# Reading a Binder Interface: A Minibinder on a Winged-Helix Domain

## The target surface

The surface covered here belonged to the ribonuclease R winged-helix domain-containing protein from Pseudomonadota, and it had three parts. Strand residues Ala26, Ile27, Ser28, Val66, Ala69 and Val71 formed a largely nonpolar floor. Beside it ran a helix carrying Met30, Val31, Ser34 and Met35, along with the charged Arg33, Arg37 and Glu38. At one edge, a loop displayed two acids, Glu22 and Asp24. Winged-helix domains are compact folds best known from nucleic-acid-binding proteins.

Target: MGLAEHKREDRRLLILKALASENDYAISDMVIRSMLREYGHSESADTIRTDIAWLDEQGLVTSERVGVATVAIITDRGLDVANGHSIVPGVRRPRPGECNG

The binder was a 79-residue helical minibinder. Its third and fourth helices, and the loop between them, made the contacts.

Starting design: SRIIDARKAEMKKIIKRMIKELKKKGAKEKIKALQDFKDNGFDLDLIHNAFELLDDEPFEIRKDLIQAWKLAFKVYKSQ

A model of the two together, with the target as the first chain:
């Protein structure tokens, strides 16, 4: 697996973890982009929207349009992946102890 | 309701703090975007516009914007 693929898989897990940590389980693409910069992912808006679309296709999030923004909402399957209870190819597996699950 | 009013009061406090910091560097367009958000009912479109304008700001400022978004979204969901 190349470095770019590993970064993409890590970024996707971080999106799910950010959503899982919210009381409402929902964050907009612009907020996700701003949060991820603190975890080593300085990505374009298009890259973040592409990740959300991919996660949606996998059934790990759903999305809602709010004005010009896309709000991502984590699903039960997405929560399982974020917590390390399920594995989806294309999303990094949490390391032992990371989710304590 | 009292919960909605409390969230709006907290957002107002956060936005005023951000404006104070941005005034130190004369960031007039960023300040106007934050004023618009505050003065027009904490609208989600306006704060999303602020995220675009403040994209180059350090985390110290952006973390306040993120917190304001969370409060704005709770208000949006409650209406």
């Amino acid at each position: 697996m190349g470095l770019a693929e590993h970064k993409r898989e890590d970024r996707r897990l971080l999106i799910l973890k950010a959503l899982a940590s919210e009381n409402d389980y929902a964050i907009s693409d612009m907020v996700i982009r701003s949060m991820l910069r603190e975890y080593g992912h300085s990505e374009s808006a298009d890259t973040i929207r592409t990740d959300i679309a991919w996660l949606d296709e996998q059934g790990l999030v759903t999305s809602e349009r709010v004005g010009v923004a896309t709000v991502a909402i984590i699903t039960d399957r997405g929560l399982d992946v974020a917590n390390g209870h399920s594995i989806v190819p294309g999303v990094r597996r949490p390391r032992p102890g990371e989710c304590n699950g | 309701s009292r919960i909605i009013d409390a969230r709006k009061a907290e957002m107002k406090k956060i936005i005023k703090r951000m404006i104070k910091e941005l005034k130190k560097k004369g960031a007039k367009e960023k300040i106007k975007a934050l004023q618009d958000f505050k003065d027009n009912g904490f609208d989600l479109d306006l704060i999303h516009n602020a995220f675009e304008l403040l994209d180059d700001e350090p985390f110290e400022i952006r973390k306040d914007l993120i917190q304001a978004w969370k409060l704005a979204f709770k208000v949006y969901k409650s209406q």

All structures and binding effects below were computed by a prediction model, not measured.

In the starting design, binder Leu44, His48 and Phe51 lined helix 3, Asp55 sat in the loop, and Phe59, Arg62, Ile66, Trp69, Lys70, Phe73, Lys74 and Tyr76 followed along helix 4. Each variant below was built from the best design so far.

## Helix 3 over Ser28, and the far end of helix 4

The first variant carried two helix 3 substitutions, H48L and E52K. The modelled interaction got much weaker, and the starting design remained the best design so far. Binder His48 had hydrogen-bonded to target Ser28 while resting against Ser28, Met30 and Ala69. Leu48 kept only Met30 and Ala69, probably because its side chain cannot hydrogen-bond. Residue 52 grazed Met30 before and after. A new hydrogen bond from binder Asp45 to the backbone of target Val68 did not make up the difference.

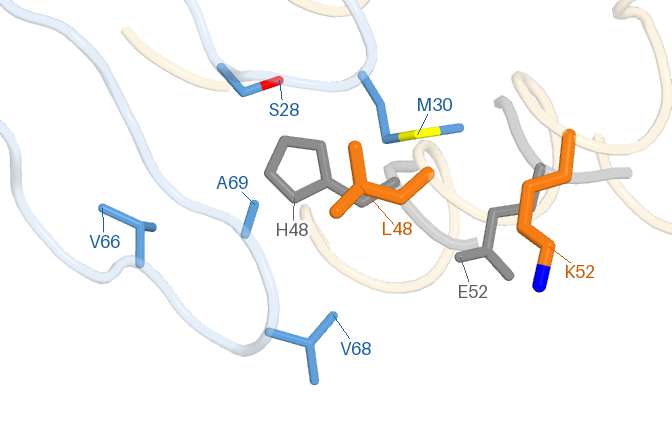
Close-up of H48L and E52K, with the old side chains gray, the new ones orange and the target's Ser28, Met30, Val66, Val68 and Ala69 blue. Each close-up shows one of several predicted models, with close polar atoms joined by dashes; the text counts only contacts that most of the models share.

The next variant moved to the end of helix 4 with F73M and Y76H. It was predicted to diminish binding, so the starting design was kept. Binder Phe73 had covered target Ala26 and Val71, and Tyr76 had lain against Val66; neither replacement held a lasting contact. Binder Leu44 also lost Val66, and Trp69 lost Ser28. A plausible reading is that this nonpolar patch suited broad aromatic rings, though the pair cannot be separated.

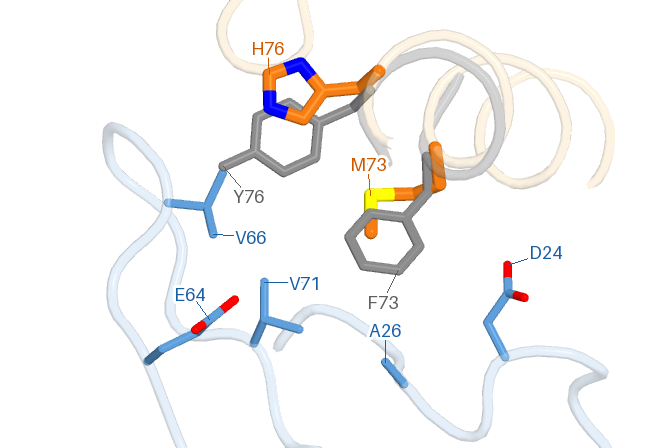
Close-up of F73M and Y76H with the target's Asp24, Ala26, Glu64, Val66 and Val71.

H48L then returned, this time beside F51V. The modelled interface deteriorated badly, and the starting design stood. Binder Phe51 had filled space against target Met30, Val31 and Ser34. The model could not place this variant reliably, so its new contacts cannot be read. Valine is much smaller than phenylalanine, which may have left that space underfilled, while Leu48 again lacked histidine's hydrogen-bonding ability.

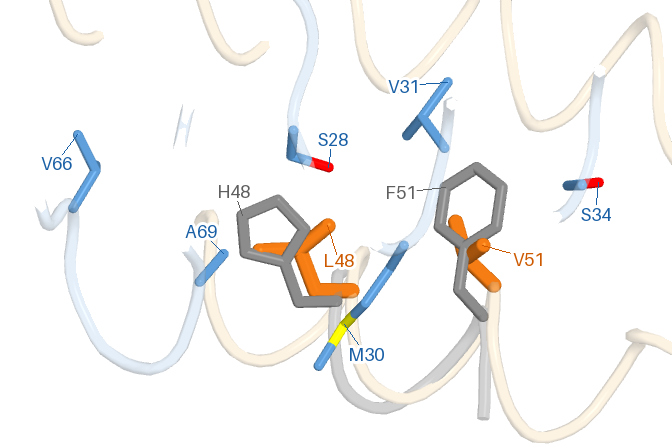
Close-up of H48L and F51V with the target's Ser28, Met30, Val31, Ser34, Val66 and Ala69.

Another helix 4 variant combined F73L and K74Y. Predicted binding fell steeply, and the design to beat did not change. Leu73 only brushed target Ala26, where Phe73 had covered both Ala26 and Val71. Lys74 had formed a salt bridge with target Asp24, and Tyr74 found no stable partner. The likely cost was twofold: less nonpolar surface and a lost positive charge opposite an acid.

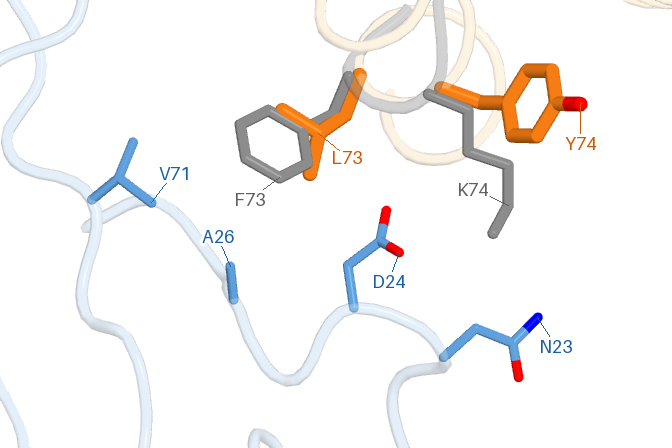
Close-up of F73L and K74Y with the target's Asn23, Asp24, Ala26 and Val71.

## The Val66 strand and the target helix

Attention shifted to both ends of the helix 3 contact with L44F and F51H. The modelled interaction became far weaker, leaving the starting design in place. Binder Phe44 still lay against target Val66, as Leu44 had. His51, however, merely skimmed Val31, and His48 lost its contacts with Ser28. Histidine is smaller and more polar than phenylalanine, which probably suited the Met30 and Val31 surface poorly.

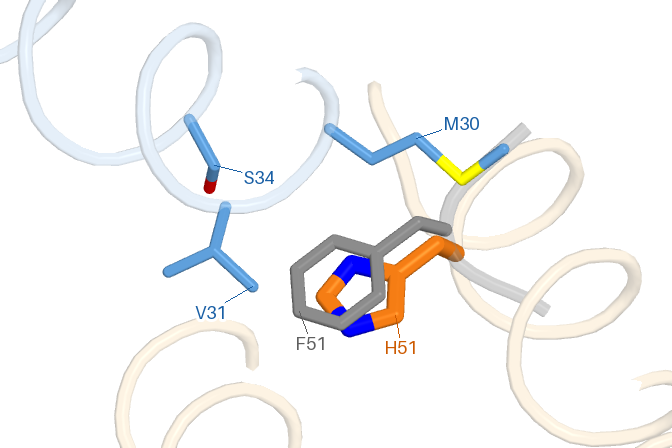
Close-up of F51H with the target's Met30, Val31 and Ser34.

A variant with L44K and K74L came next. It, too, was predicted to diminish binding greatly, and it was set aside. Lys44 still reached target Val66, but Leu74 could not replace the salt bridge to Asp24, since leucine carries no charge. Binder His48 slid from Ser28 and Ala69 toward Val68, while Asp45 gained a hydrogen bond to the Val68 backbone. With two substitutions present, the blame cannot be divided.

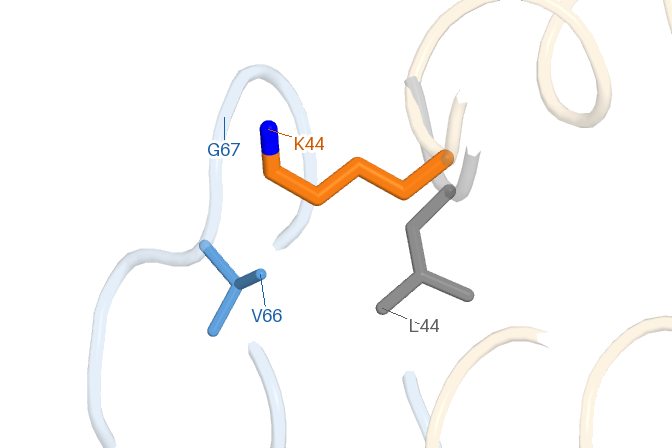
Close-up of L44K with the target's Val66 and Gly67.

F51P and D56E altered the end of helix 3 and the loop after it. The modelled interface deteriorated sharply, so the starting design was retained. Pro51 held none of the target contacts that Phe51 had made with Met30, Val31 and Ser34. Residue 56 went from a faint touch on Arg37 to nothing steady. His48 again lost Ser28, although Lys74 now also rested against Asp24. Proline is small and tends to disrupt helices, a reasonable explanation for at least part of the damage.

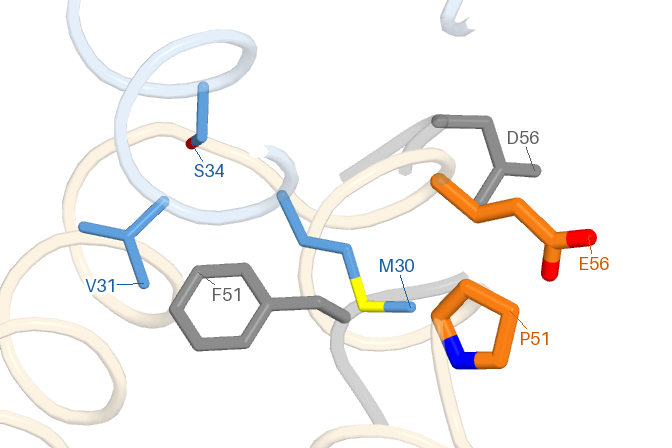
Close-up of F51P and D56E with the target's Met30, Val31 and Ser34.

Charge was then placed at the end of helix 4, with F73R and Y76E. Predicted binding dropped severely, and the best design so far was unchanged. Arg73 did form a salt bridge with target Asp24, as did nearby Lys77. Yet the contacts with Ala26 and Val71 were gone, Glu76 had no lasting partner, and binder Arg62 lost its salt bridge with Glu38. New charge pairing apparently did not repay the lost nonpolar cover.

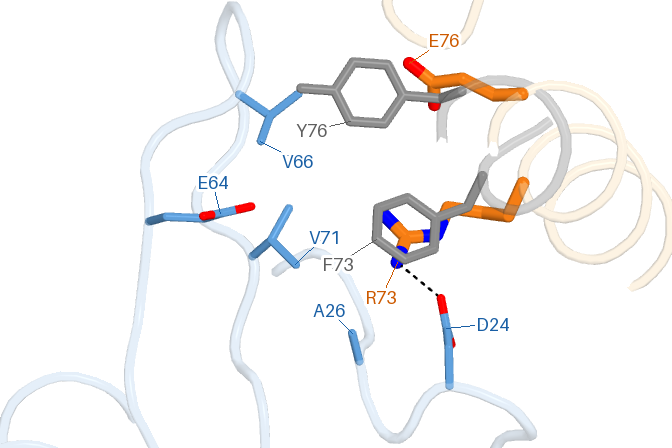
Close-up of F73R and Y76E with the target's Asp24, Ala26, Glu64, Val66 and Val71.

L44E and Y76M were tried together. The modelled interaction again weakened greatly, and the starting design was carried on. Glu44 touched target Val66 and Ala69, more than Leu44 had, but placing a charged side chain on nonpolar residues was probably unfavorable. Met76 lost the Val66 contact made by Tyr76. His48 moved away from Ser28 and Ala69 toward Val68, while Ile66 gained contact with Ser34.

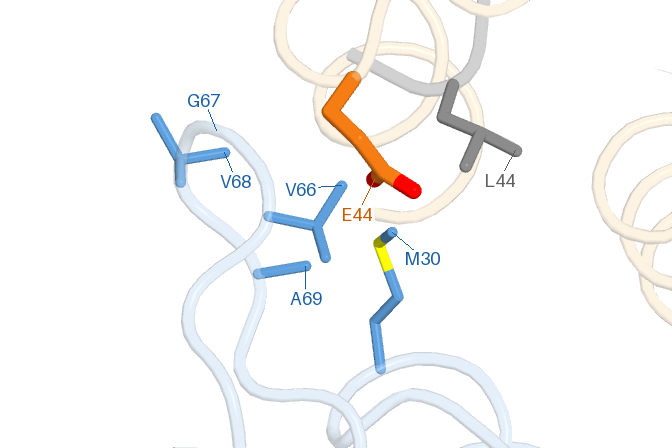
Close-up of L44E with the target's Met30, Val66, Gly67, Val68 and Ala69.

## The Asp55 loop and the Asp24 corner

The following variant paired D55N in the loop with K74R on helix 4. It was predicted to boost binding, and it became the best design so far. Binder Asp55 had made salt bridges with target Arg33 and Arg37, plus a backbone hydrogen bond to Arg37. Asn55 kept only the backbone bond, but binder Glu52 now formed a salt bridge with Arg33, perhaps offsetting part of the loss. Arg74 preserved the charge pairing with Asp24. The contacts do not show which substitution brought the gain.

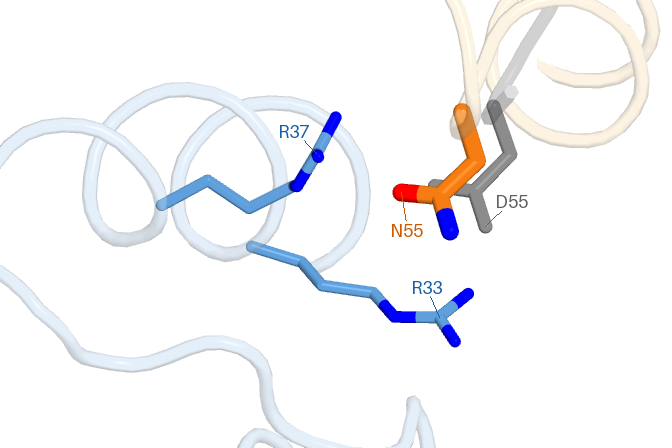
Close-up of D55N with the target's Arg33 and Arg37.

## Helix 4 between Glu22 and Glu38

On this new background, K70L and F73L were introduced. The modelled interface deteriorated sharply, and the design with Asn55 and Arg74 was kept. Binder Lys70 had rested against target Glu22 and formed a salt bridge with it; Phe73 had covered Ala26 and Val71. The model gave no dependable placement here, so the new contacts are unknown. Leucine at 70 could not have paired with an acid, which may be part of the answer.

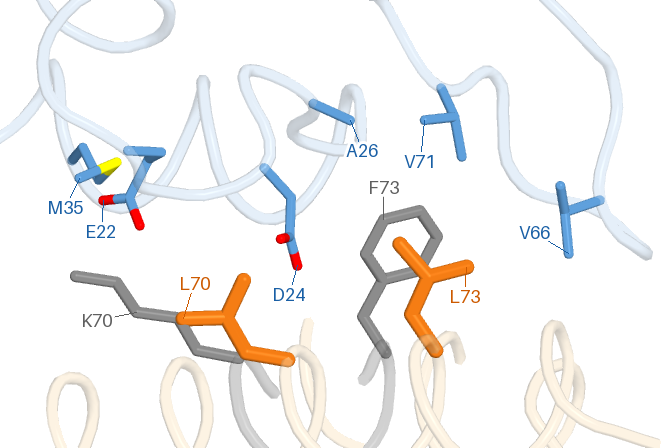
Close-up of K70L and F73L with the target's Glu22, Asp24, Ala26, Met35, Val66 and Val71.

D45S and F59H came next. The modelled interaction got weaker, and the variant was not carried forward. Binder Asp45 had lightly touched target Val66, Gly67 and Val68, whereas the smaller Ser45 held nothing steady. His59 stayed against Glu38, as Phe59 had been. His48 lost Ser28 and drifted to Val68, a shift that fits the weaker prediction without revealing which substitution caused it.

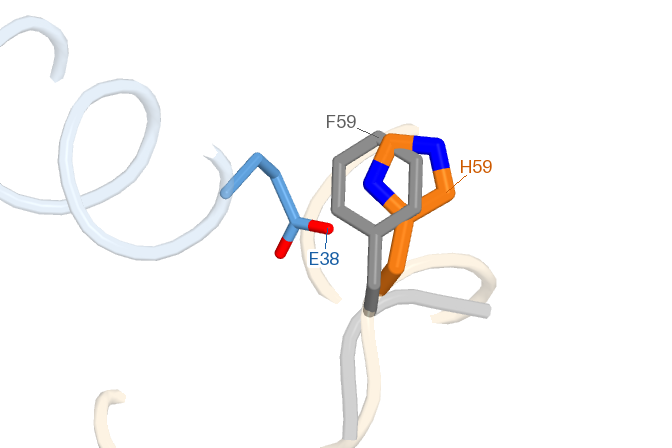
Close-up of F59H with the target's Glu38.

R62Q was joined by F73M. Predicted binding declined heavily, and the best design so far held its place. Binder Arg62 had hydrogen-bonded to the Ser34 side chain and backbone, formed a salt bridge with Glu38 and rested against Arg37 despite the like charge. Gln62 kept one hydrogen bond to Ser34; being uncharged, it could not keep the salt bridge. Met73 just reached Ser28, abandoning Ala26 and Val71.

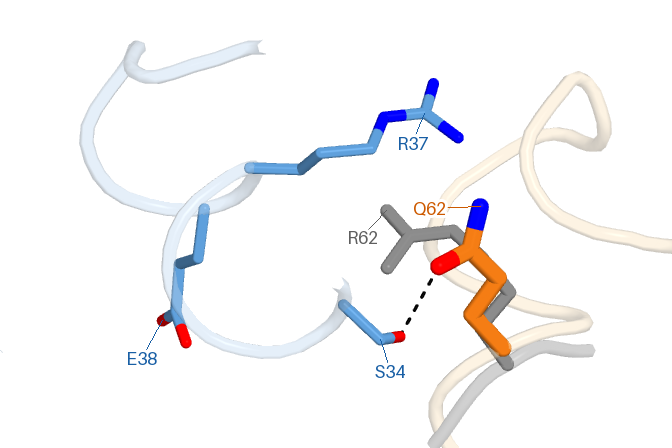
Close-up of R62Q with the target's Ser34, Arg37 and Glu38.

The pair F59Q and R74M followed. The modelled interaction was essentially unchanged, so the existing best design stayed. Gln59 remained against target Glu38 and added a hydrogen bond to it. Met74 lost the salt bridge with Asp24 and only grazed Asn23 and Asp24. The gain at one acid may have balanced the loss at the other, but the combined result cannot confirm it.

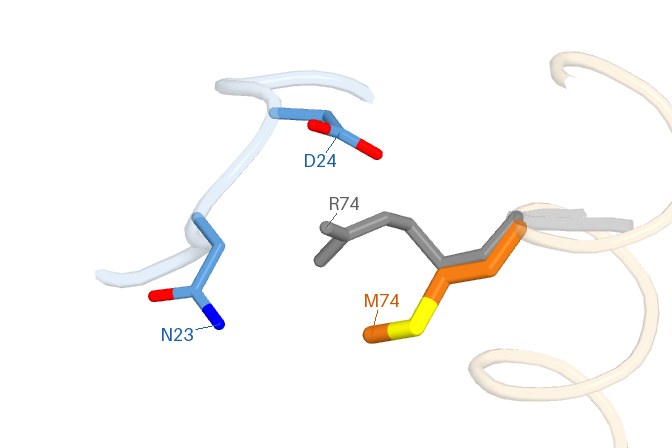
Close-up of R74M with the target's Asn23 and Asp24.

L44F reappeared, now with F59I. The variant was predicted to diminish binding, and it was dropped. Both new side chains kept their predecessors' partners: Phe44 lay against target Val66, and Ile59 against Glu38. The visible change was indirect, as His48 exchanged its Ser28 contacts for Val68. The direct contacts at 44 and 59 therefore do not explain the decline.

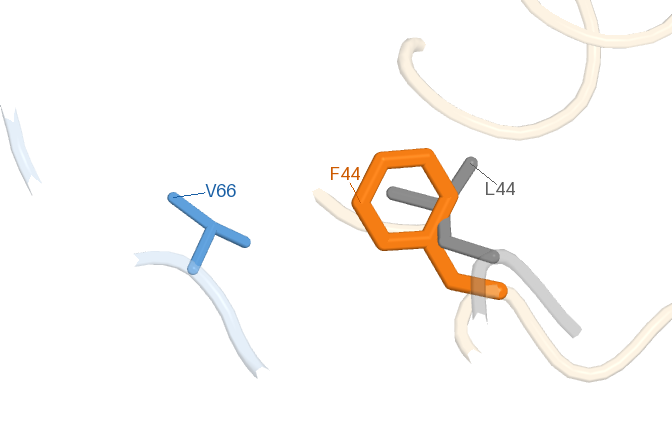
Close-up of L44F with the target's Val66.

R62L and K70N removed two positive charges from helix 4. The modelled interface deteriorated greatly, and the best design so far survived intact. Leu62 merely skimmed target Arg37, losing both the Ser34 hydrogen bonds and the Glu38 salt bridge. Asn70 hardly met Glu22, where Lys70 had formed a salt bridge. The simplest inference is that neutral side chains left both acids without a charge partner.

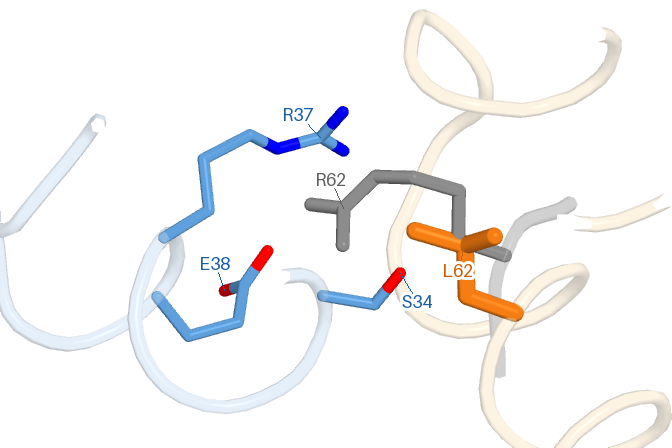
Close-up of R62L with the target's Ser34, Arg37 and Glu38.

F59Y and K70R were then combined. The modelled interface improved, and this variant became the best design so far. Tyr59 stayed against target Glu38, and Arg70 retained both the contact and the salt bridge with Glu22, consistent with its positive charge. Binder Phe51 lost Met30 but kept Val31 and Ser34. Since no new contact appeared, the contacts leave the improvement unexplained.

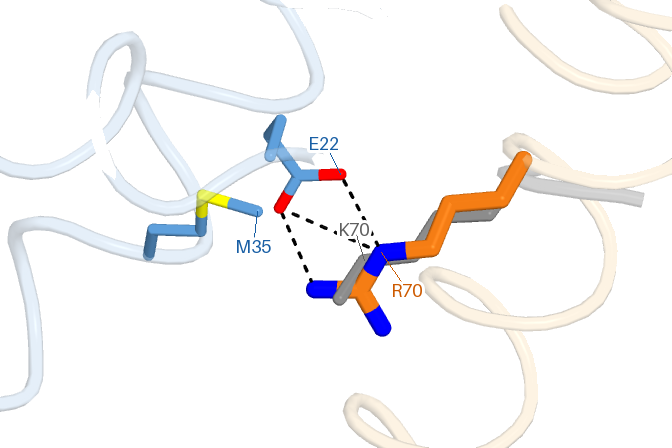
Close-up of K70R with the target's Glu22 and Met35.

## The assembled interface

That last variant was the overall best. It differed from the starting design by D55N, F59Y, K70R and K74R, was predicted to bind far more strongly, and had a confidently modelled interface.

Final design: SRIIDARKAEMKKIIKRMIKELKKKGAKEKIKALQDFKDNGFDLDLIHNAFELLNDEPYEIRKDLIQAWRLAFRVYKSQ

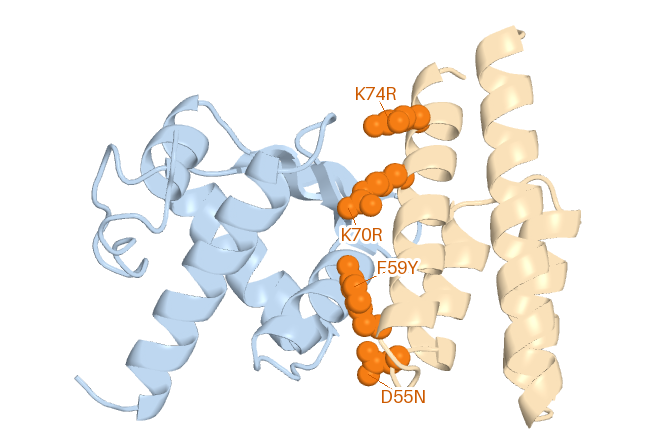
The whole final complex, with the target pale blue, the binder pale orange and the side chains that differ from the start shown as orange spheres.

## What this target wants from a binder

The predictions favored a nonpolar core with positive charges around it. On binder helix 3, Phe51 belonged against target Val31 and Ser34: valine, histidine and proline all accompanied large losses. His48 appeared valuable for its hydrogen bond to Ser28, and both variants with leucine there did much worse. Leu44 was the safest choice beside Val66. Phenylalanine, lysine and glutamate all kept that contact, yet every variant carrying them fell behind, so contact alone was a poor guide.

On helix 4, the predictions favored Phe73 over Ala26 and Val71, since methionine, leucine and arginine never came with a gain. Tyr76 beside Val66 also looked worth keeping: histidine, glutamate and methionine all lost that contact in weaker variants. Trp69 and Ile66 completed the nonpolar face but were never substituted, so their importance remains an inference from their contacts.

The target's acids called for positive partners. Arg62 served Glu38 and Ser34, and neither glutamine nor leucine replaced it well. At 70, opposite Glu22, a positive side chain was favored: arginine appeared in an improved variant, leucine and asparagine in much weaker ones. At 74, near Asp24, arginine was also part of a gain, but methionine in a variant that broke even suggests some tolerance. Position 59 was similarly forgiving, with tyrosine in the best design and glutamine in the neutral variant. In the loop, Asn55 was compatible with improvement while its backbone still bonded to Arg37.

What the predictions advise against is shrinking the aromatic residues at 51 and 73, putting charge on the nonpolar floor, or neutralizing the positive residues at 62 and 70. Because every substitution was tested in a pair, these are preferences to test one at a time, and whether any of these designs binds is still unknown.